# Tuning a helical minibinder against ArdA

The target is the antirestriction protein ArdA from an unclassified Butyrivibrio, possibly just one domain of it.

Target sequence: MRKHKIKAIINPLEGIILDDKKILLGMSKSEVISLLGNADIWENCYYYFDSDLAIDFDESDKVQFIDFLGGKNGCIEPYIYGMAAFDSNADDLVEVLKSHNNDRIDYDESGYAYNINEISIGISRESTPEGVQRDIEEMKADGEYDQDYVDSELELARHWATIGMGSPNYYG

Starting binder: MPFADMTPREQRHRFHRFAELLRRLRRLEFRLEDKSGDMTPTERERLEERFERVKDRFEEEFGEDFDELLEELR

The predicted pose of the binder on its target:
């Protein structure tokens, strides 16, 4: 069941709009607290909304990366280039991101994570189509095929679970 | 390749990868620690499997023990 979600807009290389609040790259910790309130703090990262939003800081304590961690079922619905980052099909999001990066992916963790360096965007998911195919073959060989598992893993493979945005050259 | 042998650009990329995987693990652990009772046993088992996959990738790439790191931060 879908609940009330906070709408966010990712403006690559600049910041985000969360509802009506602008959180910008280069903001200080006190500016972030002024906008979002006290954070749950872990490893120099500020967490908000049940850890569905993380804000990371550089060596000067300025915002360098903003990470949406909640996926399709989290509290926040981020958009980038007019596309829903989590609700859209995983391949469709990748094609839009690549179109802003000379049709390239700059880093690929076996389909689980991609970096798009020119716009400093990172995405990740918890399953991949190739991983699900291997799981299917193993389950059939073992005689322990579980259709509900396969359906769940395919859903995870079709939708990104995280999207984050960094300062210029964050990935290099 | 050992961290000290990387170029500055490679070191930055690896550091950002570390931070990203760590945040993913923390979020998944947050969900697993939820005692609300809304999650079925099957849903919990699947979430645990996803956590283990991400943890295995973290430990393979960085050689760090994530459970030990979490205990230091608690």
């Amino acid at each position: 069941m879908r609940k009330h979600k906070i709408k966010a807009i990712i403006n690559p290389l600049e910041g985000i709009i969360l509802d009506d609040k602008k959180i910008l790259l280069g903001m200080s910790k006190s500016e972030v607290i002024s906008l979002l309130g006290n954070a749950d703090i872990w490893e120099n990262c500020y967490y908000y909304f049940d850890s569905d939003l993380a804000i990371d800081f550089d060596e000067s304590d300025k915002v360098q990366f903003i990470d949406f961690l909640g996926g399709k079922n989290g509290c926040i619905e981020p958009y980038i280039y007019g596309m829903a980052a989590f609700d859209s099909n995983a391949d469709d999001l990748v094609e839009v991101l690549k179109s802003h990066n000379n049709d390239r992916i700059d880093y690929d963790e076996s389909g689980y994570a991609y970096n798009i360096n020119e716009i400093s965007i990172g995405i990740s998911r918890e399953s991949t189509p190739e991983g699900v195919q291997r799981d299917i073959e193993e389950m059939k060989a073992d005689g322990e095929y579980d259709q509900d598992y396969v359906d769940s893993e395919l859903e995870l493979a079709r939708h990104w679970a995280t999207i984050g945005m960094g300062s210029p050259n964050y990935y290099g | 390749m050992p961290f000290a042998d990387m170029t500055p650009r490679e070191q930055r990329h690896r550091f950002h990868r570390f931070a990203e995987l760590l945040r993913r693990l923390r979020r998944l652990e947050f969900r697993l620690e939820d005692k609300s009772g809304d999650m079925t046993p099957t849903e919990r088992e699947r979430l645990e499997e996803r956590f283990e996959r991400v943890k295995d990738r973290f430990e393979e790439e960085f050689g760090e023990d994530f459970d030990e790191l979490l205990e230091e931060l608690r």

All structures and binding outcomes here are computer predictions, not measurements.

## Candidate 1: H16W/R26M

H16W/R26M caused a large predicted loss, and the model could no longer place the binder reliably. On the binder's first helix, H16 had hydrogen-bonded to target Y170, while R26 had paired with target D40 and lain against W42 and Y47. Methionine cannot form that salt bridge, and tryptophan may have been too bulky, but either swap could have been responsible.

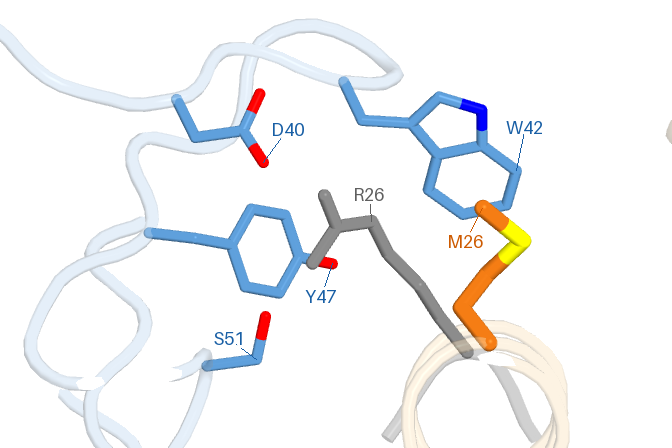
R26M overlaid on the earlier pose near target D40, W42, Y47 and S51, with the old side chain gray, the new one orange and target residues blue. Throughout, dashed lines are the polar contacts of just the one model drawn; the text follows the consensus of the predictions, so the two can differ.

## Candidate 2: R17N/R57E

With R17N/R57E, predicted affinity fell sharply. Both arginines, from the first and second helices, had formed salt bridges with target E109, and R17 had also bonded to target Y107. No convincing pose remained, plausibly because both positive charges were gone and a glutamate now faced an acidic patch.

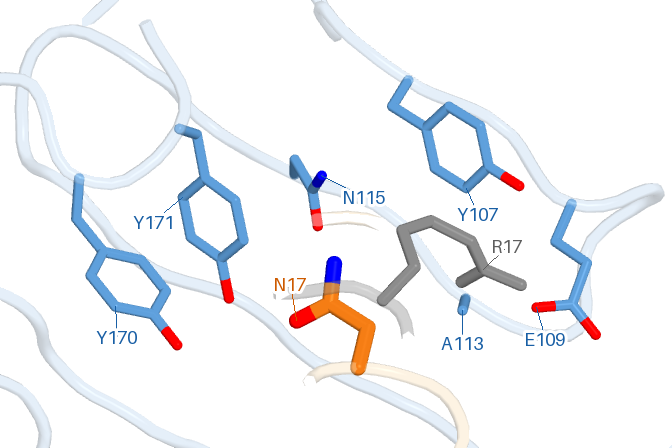
R17N overlaid on the earlier pose, near target Y107, E109 and N115.

## Candidate 3: R17V/L73P

R17V/L73P was a far poorer predicted binder, again without a settled pose. Valine lacks the reach and polar tip that R17 had offered target Y107 and E109. Proline may also have disturbed the end of the third helix, where L73 had rested on target W42 and E43.

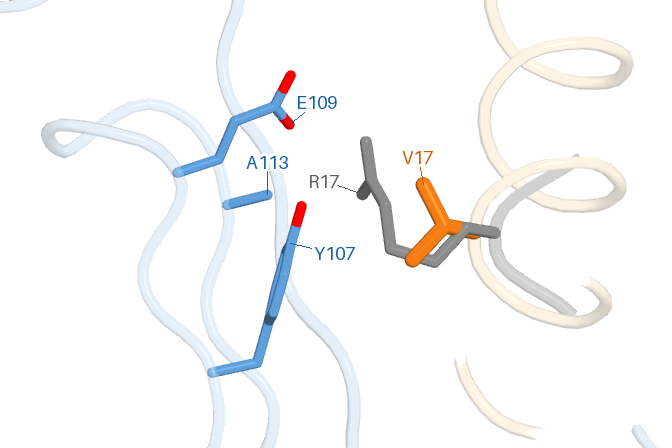
R17V beside target Y107, E109 and A113.

## Candidate 4: F30L/E49N/R50K

The modelled interaction became much weaker with F30L/E49N/R50K. On the second helix, R50 had paired with target E126 and leaned on L156; lysine still touched E126, but without the salt bridge. Binder R53 also lost its bond to the E126 backbone. Leucine gave up F30's packing on target D50, and N49 lost a marginal touch on target Y149.

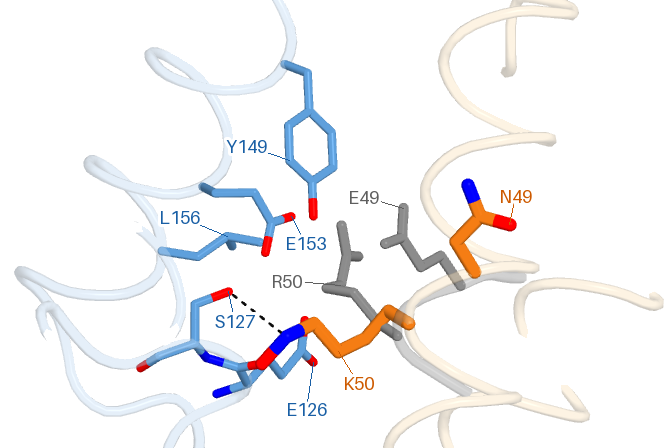
R50K and E49N near target E126, Y149, E153 and L156.

## Candidate 5: R46K/L73F

Predicted affinity decreased with R46K/L73F. Lysine dropped R46's contact with target S152, and F73 kept target E43 but lost W42. Binder R23 and R24 also shed contacts, which new bonds from binder R12 to the target backbone apparently did not offset.

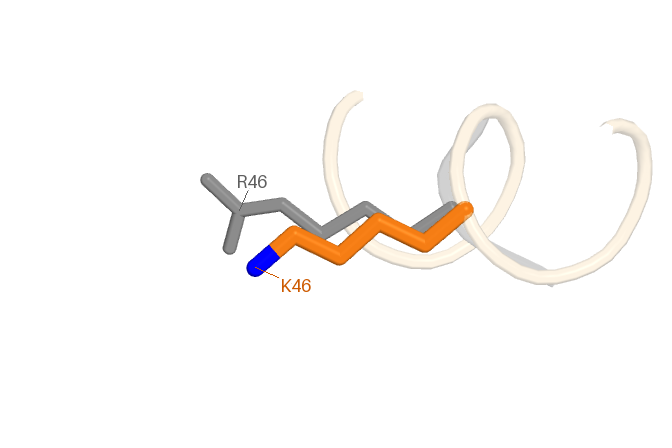
R46K, with the old binder overlaid on the new pose and no target residue close enough to draw.

## Candidate 6: F30W/E49R

F30W/E49R left predicted binding essentially unchanged and was not kept. The larger ring moved from target D50 to Y47 and S51, and R49 settled against target Y149. Binder R26, however, lost its salt bridge to target D40, so gains and losses may have cancelled.

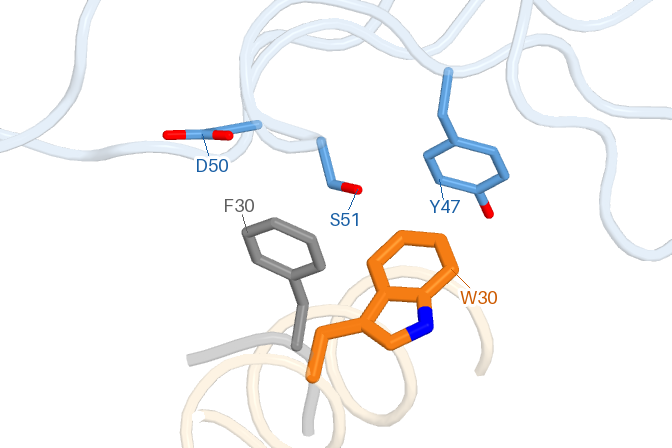
F30W beside target Y47, D50 and S51.

## Candidate 7: R50Y/R53K

A predicted loss followed R50Y/R53K. K53 preserved the arginine's bond to the target E126 backbone and its salt bridge with E153. Y50 kept target L156 but could not pair with E126, making the missing charge the likelier cause.

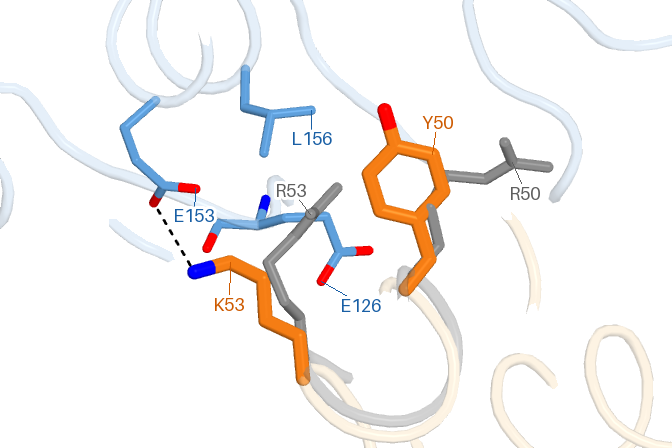
R53K and R50Y near target E126, E153 and L156, with the old binder overlaid on the new pose.

## Candidate 8: R31I/E68L

R31I/E68L was a better predicted binder and became the parent sequence. Neither original residue had held the target steadily; afterwards I31 only grazed target D50, and L68 made no lasting contact. New salt bridges appeared elsewhere, from binder K35 to target D50 and binder R74 to target E43. The effect was probably indirect, and the contacts do not show how it arose.

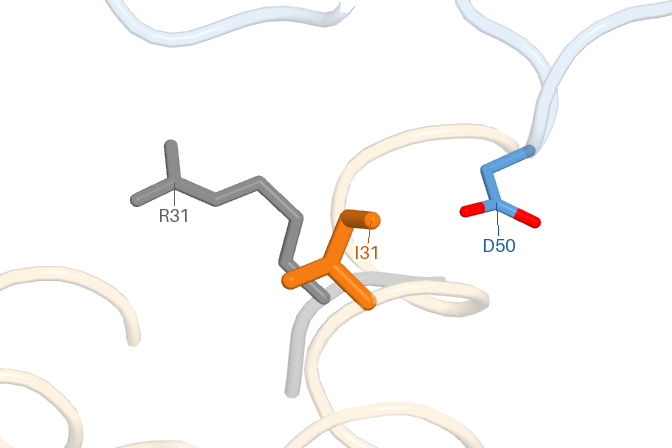
R31I next to target D50.

## Candidate 9: H13V/H16K/R74Q

H13V/H16K/R74Q weakened the modelled interaction. Valine lost H13's packing on target Y107 and its hydrogen bond to N115. K16 still lay against target Y170 but no longer bonded to it, and Q74 reduced the salt bridge with target E43 to a hydrogen bond. Each swap gave up some polar interaction, so none could be singled out.

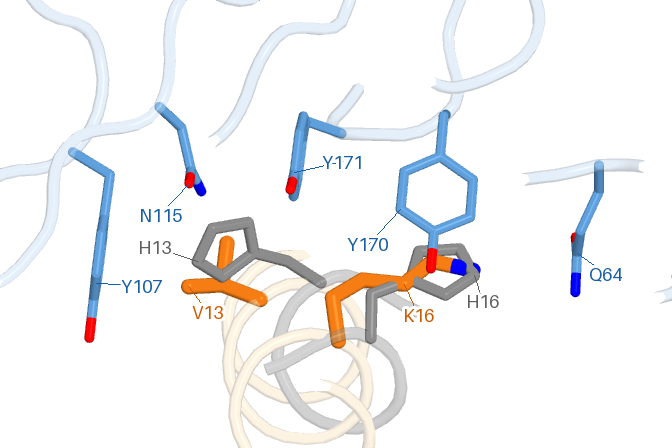
H16K and H13V near target Y107, N115, Y170 and Y171.

## Candidate 10: E20K/L70I/L73V

For E20K/L70I/L73V, predicted affinity went down. E20 had bonded to target Y171 and packed on it and F65. Lysine instead paired with target D67 and bonded to G122 and T162, while the third-helix swaps altered only marginal contacts. Leaving Y171 may have cost more than the new salt bridge returned.

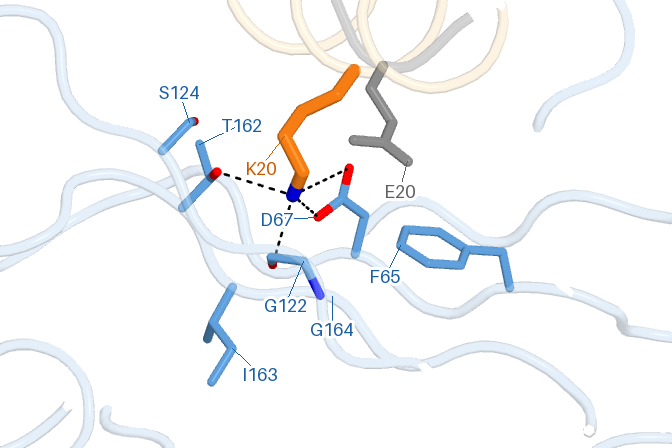
E20K among target F65, D67, G122 and T162.

## Candidate 11: H16K/R27H

H16K/R27H brought a predicted gain and replaced the parent sequence. K16 retained packing on target Y170 and the bond to its backbone. H27 stayed against target S51 and L69, exchanging the arginine's salt bridge with D52 for a hydrogen bond, and binder F30 gained target S51. Compact histidine may have suited this loop, though the contacts do not clearly explain the gain. H16K's presence here suggested that it alone had not sunk candidate 9.

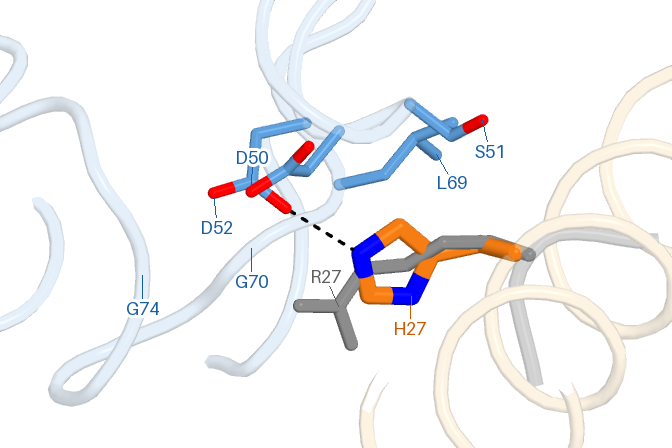
R27H beside target S51, D52, L69 and G70.

## Candidate 12: R26F/R46N

R26F/R46N produced a large predicted loss, with no dependable pose. R26 had packed on target W42 and Y47 and bonded to S51, and R46 had touched target S152. Phenylalanine, like methionine earlier, offered a hydrophobic surface without a charged tip, which this site may need, although neither was tested alone.

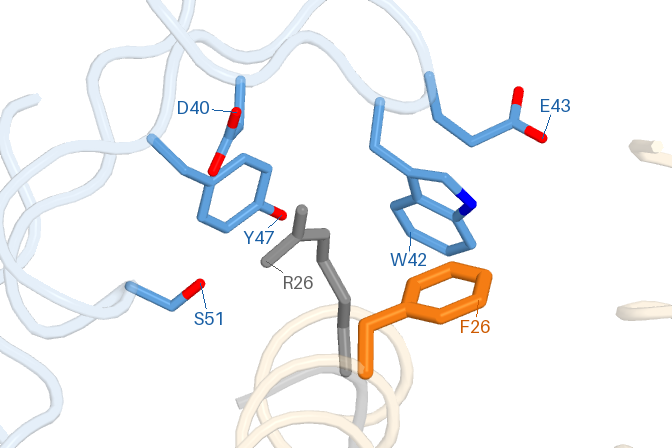
R26F overlaid on the earlier pose, near target D40, W42, Y47 and S51.

## Candidate 13: R46Y/E61K

Predicted affinity held level with R46Y/E61K, so the parent sequence stayed. Y46 extended the arginine's contact with target S152 to D148 and Y149 along the same helix. K61 formed a salt bridge with target E109, where glutamate had made no steady contact. Why these additions brought no benefit was unclear.

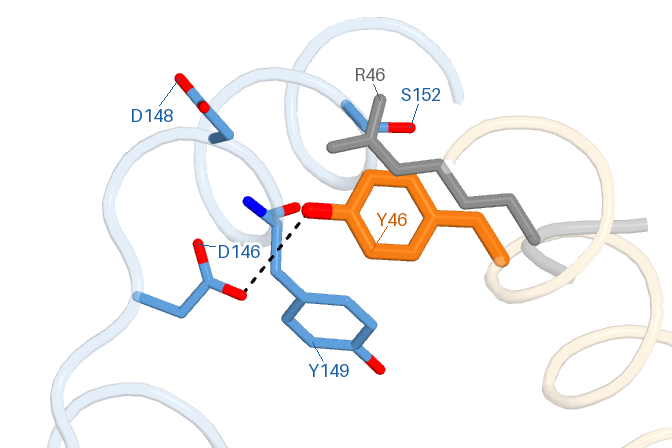
R46Y against target D148, Y149 and S152.

## Candidate 14: R12H/E20D/L28F

The modelled interaction grew stronger with R12H/E20D/L28F, which became the parent sequence. H12 bonded to the backbone of target N169 and Y170, where the parent's arginine had no stable hold. The shorter D20 kept target Y171 and added a bond to Y170, despite lying near the like-charged D67. F28 packed on target E126, which leucine had only brushed. Binder H13 and K16 also gained Y171, suggesting a closer fit around the target's C-terminal tyrosines, though credit could not be divided among the swaps.

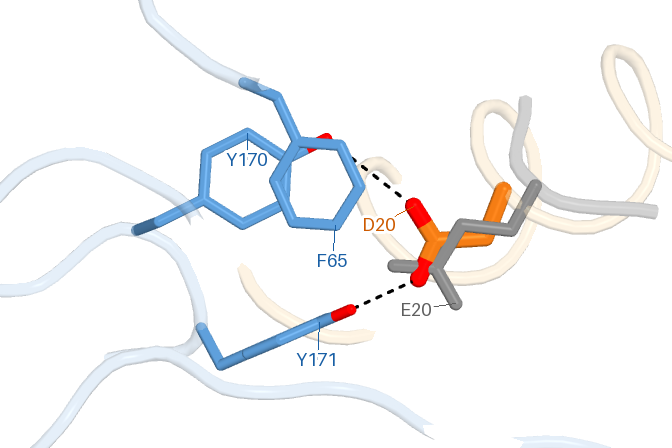
E20D near target F65, Y170 and Y171.

## Candidate 15: R17D/R24H/R50H

R17D/R24H/R50H sharply decreased predicted affinity and left the pose undefined. R17 had held target Y107, while R24 and R50 had both formed salt bridges with target E126. Shorter, mostly neutral histidines were probably poor partners for that glutamate, and D17 brought negative charge to an acidic surface.

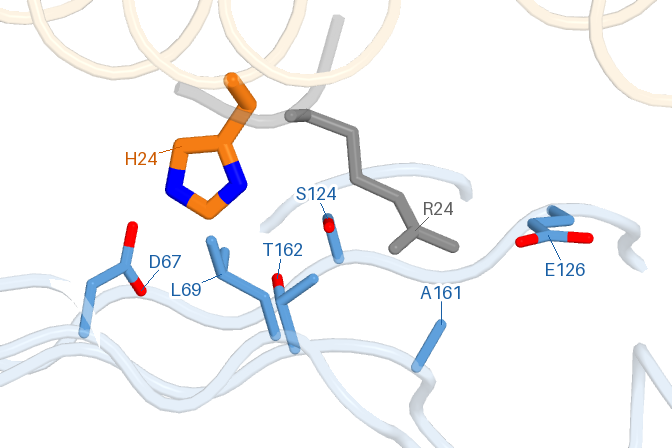
R24H near target L69, E126 and T162.

## The resulting design

Candidate 14 was the best overall, a far better predicted binder than the start, with a confidently modelled interface. It carried R12H/H16K/E20D/R27H/L28F/R31I/E68L.

Final sequence: MPFADMTPREQHHRFKRFADLLRRLRHFEFILEDKSGDMTPTERERLEERFERVKDRFEEEFGEDFDLLLEELR

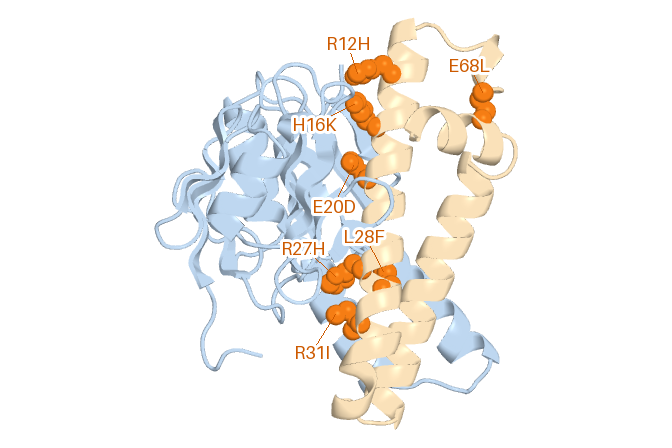
The final complex, with the target pale blue, the binder pale orange and side chains that differ from the start as orange spheres.

## What the predictions favor

The predictions favor long, positively charged binder side chains across this acidic face: R17 at target Y107, R23 at D56 and D67, R26 at D40 and W42, R24 and R50 at E126, and R57 at E109. Every candidate that replaced R17, R26 or R50 was a poorer predicted binder, although other swaps always came along.

Around target Y170 and Y171, they favor hydrogen-bonding side chains, here binder H12, H13, K16 and D20. Histidine at 27 suited target S51 and L69, with aromatic rings at 28 and 30 packing nearby and binder K35 and R74 adding peripheral salt bridges.

The changes to avoid are shortening or neutralizing the key arginines, even replacing R50 with lysine, and pulling binder position 20 away from target Y171. Extra contacts alone, as at binder positions 46 and 61, did not ensure a predicted gain.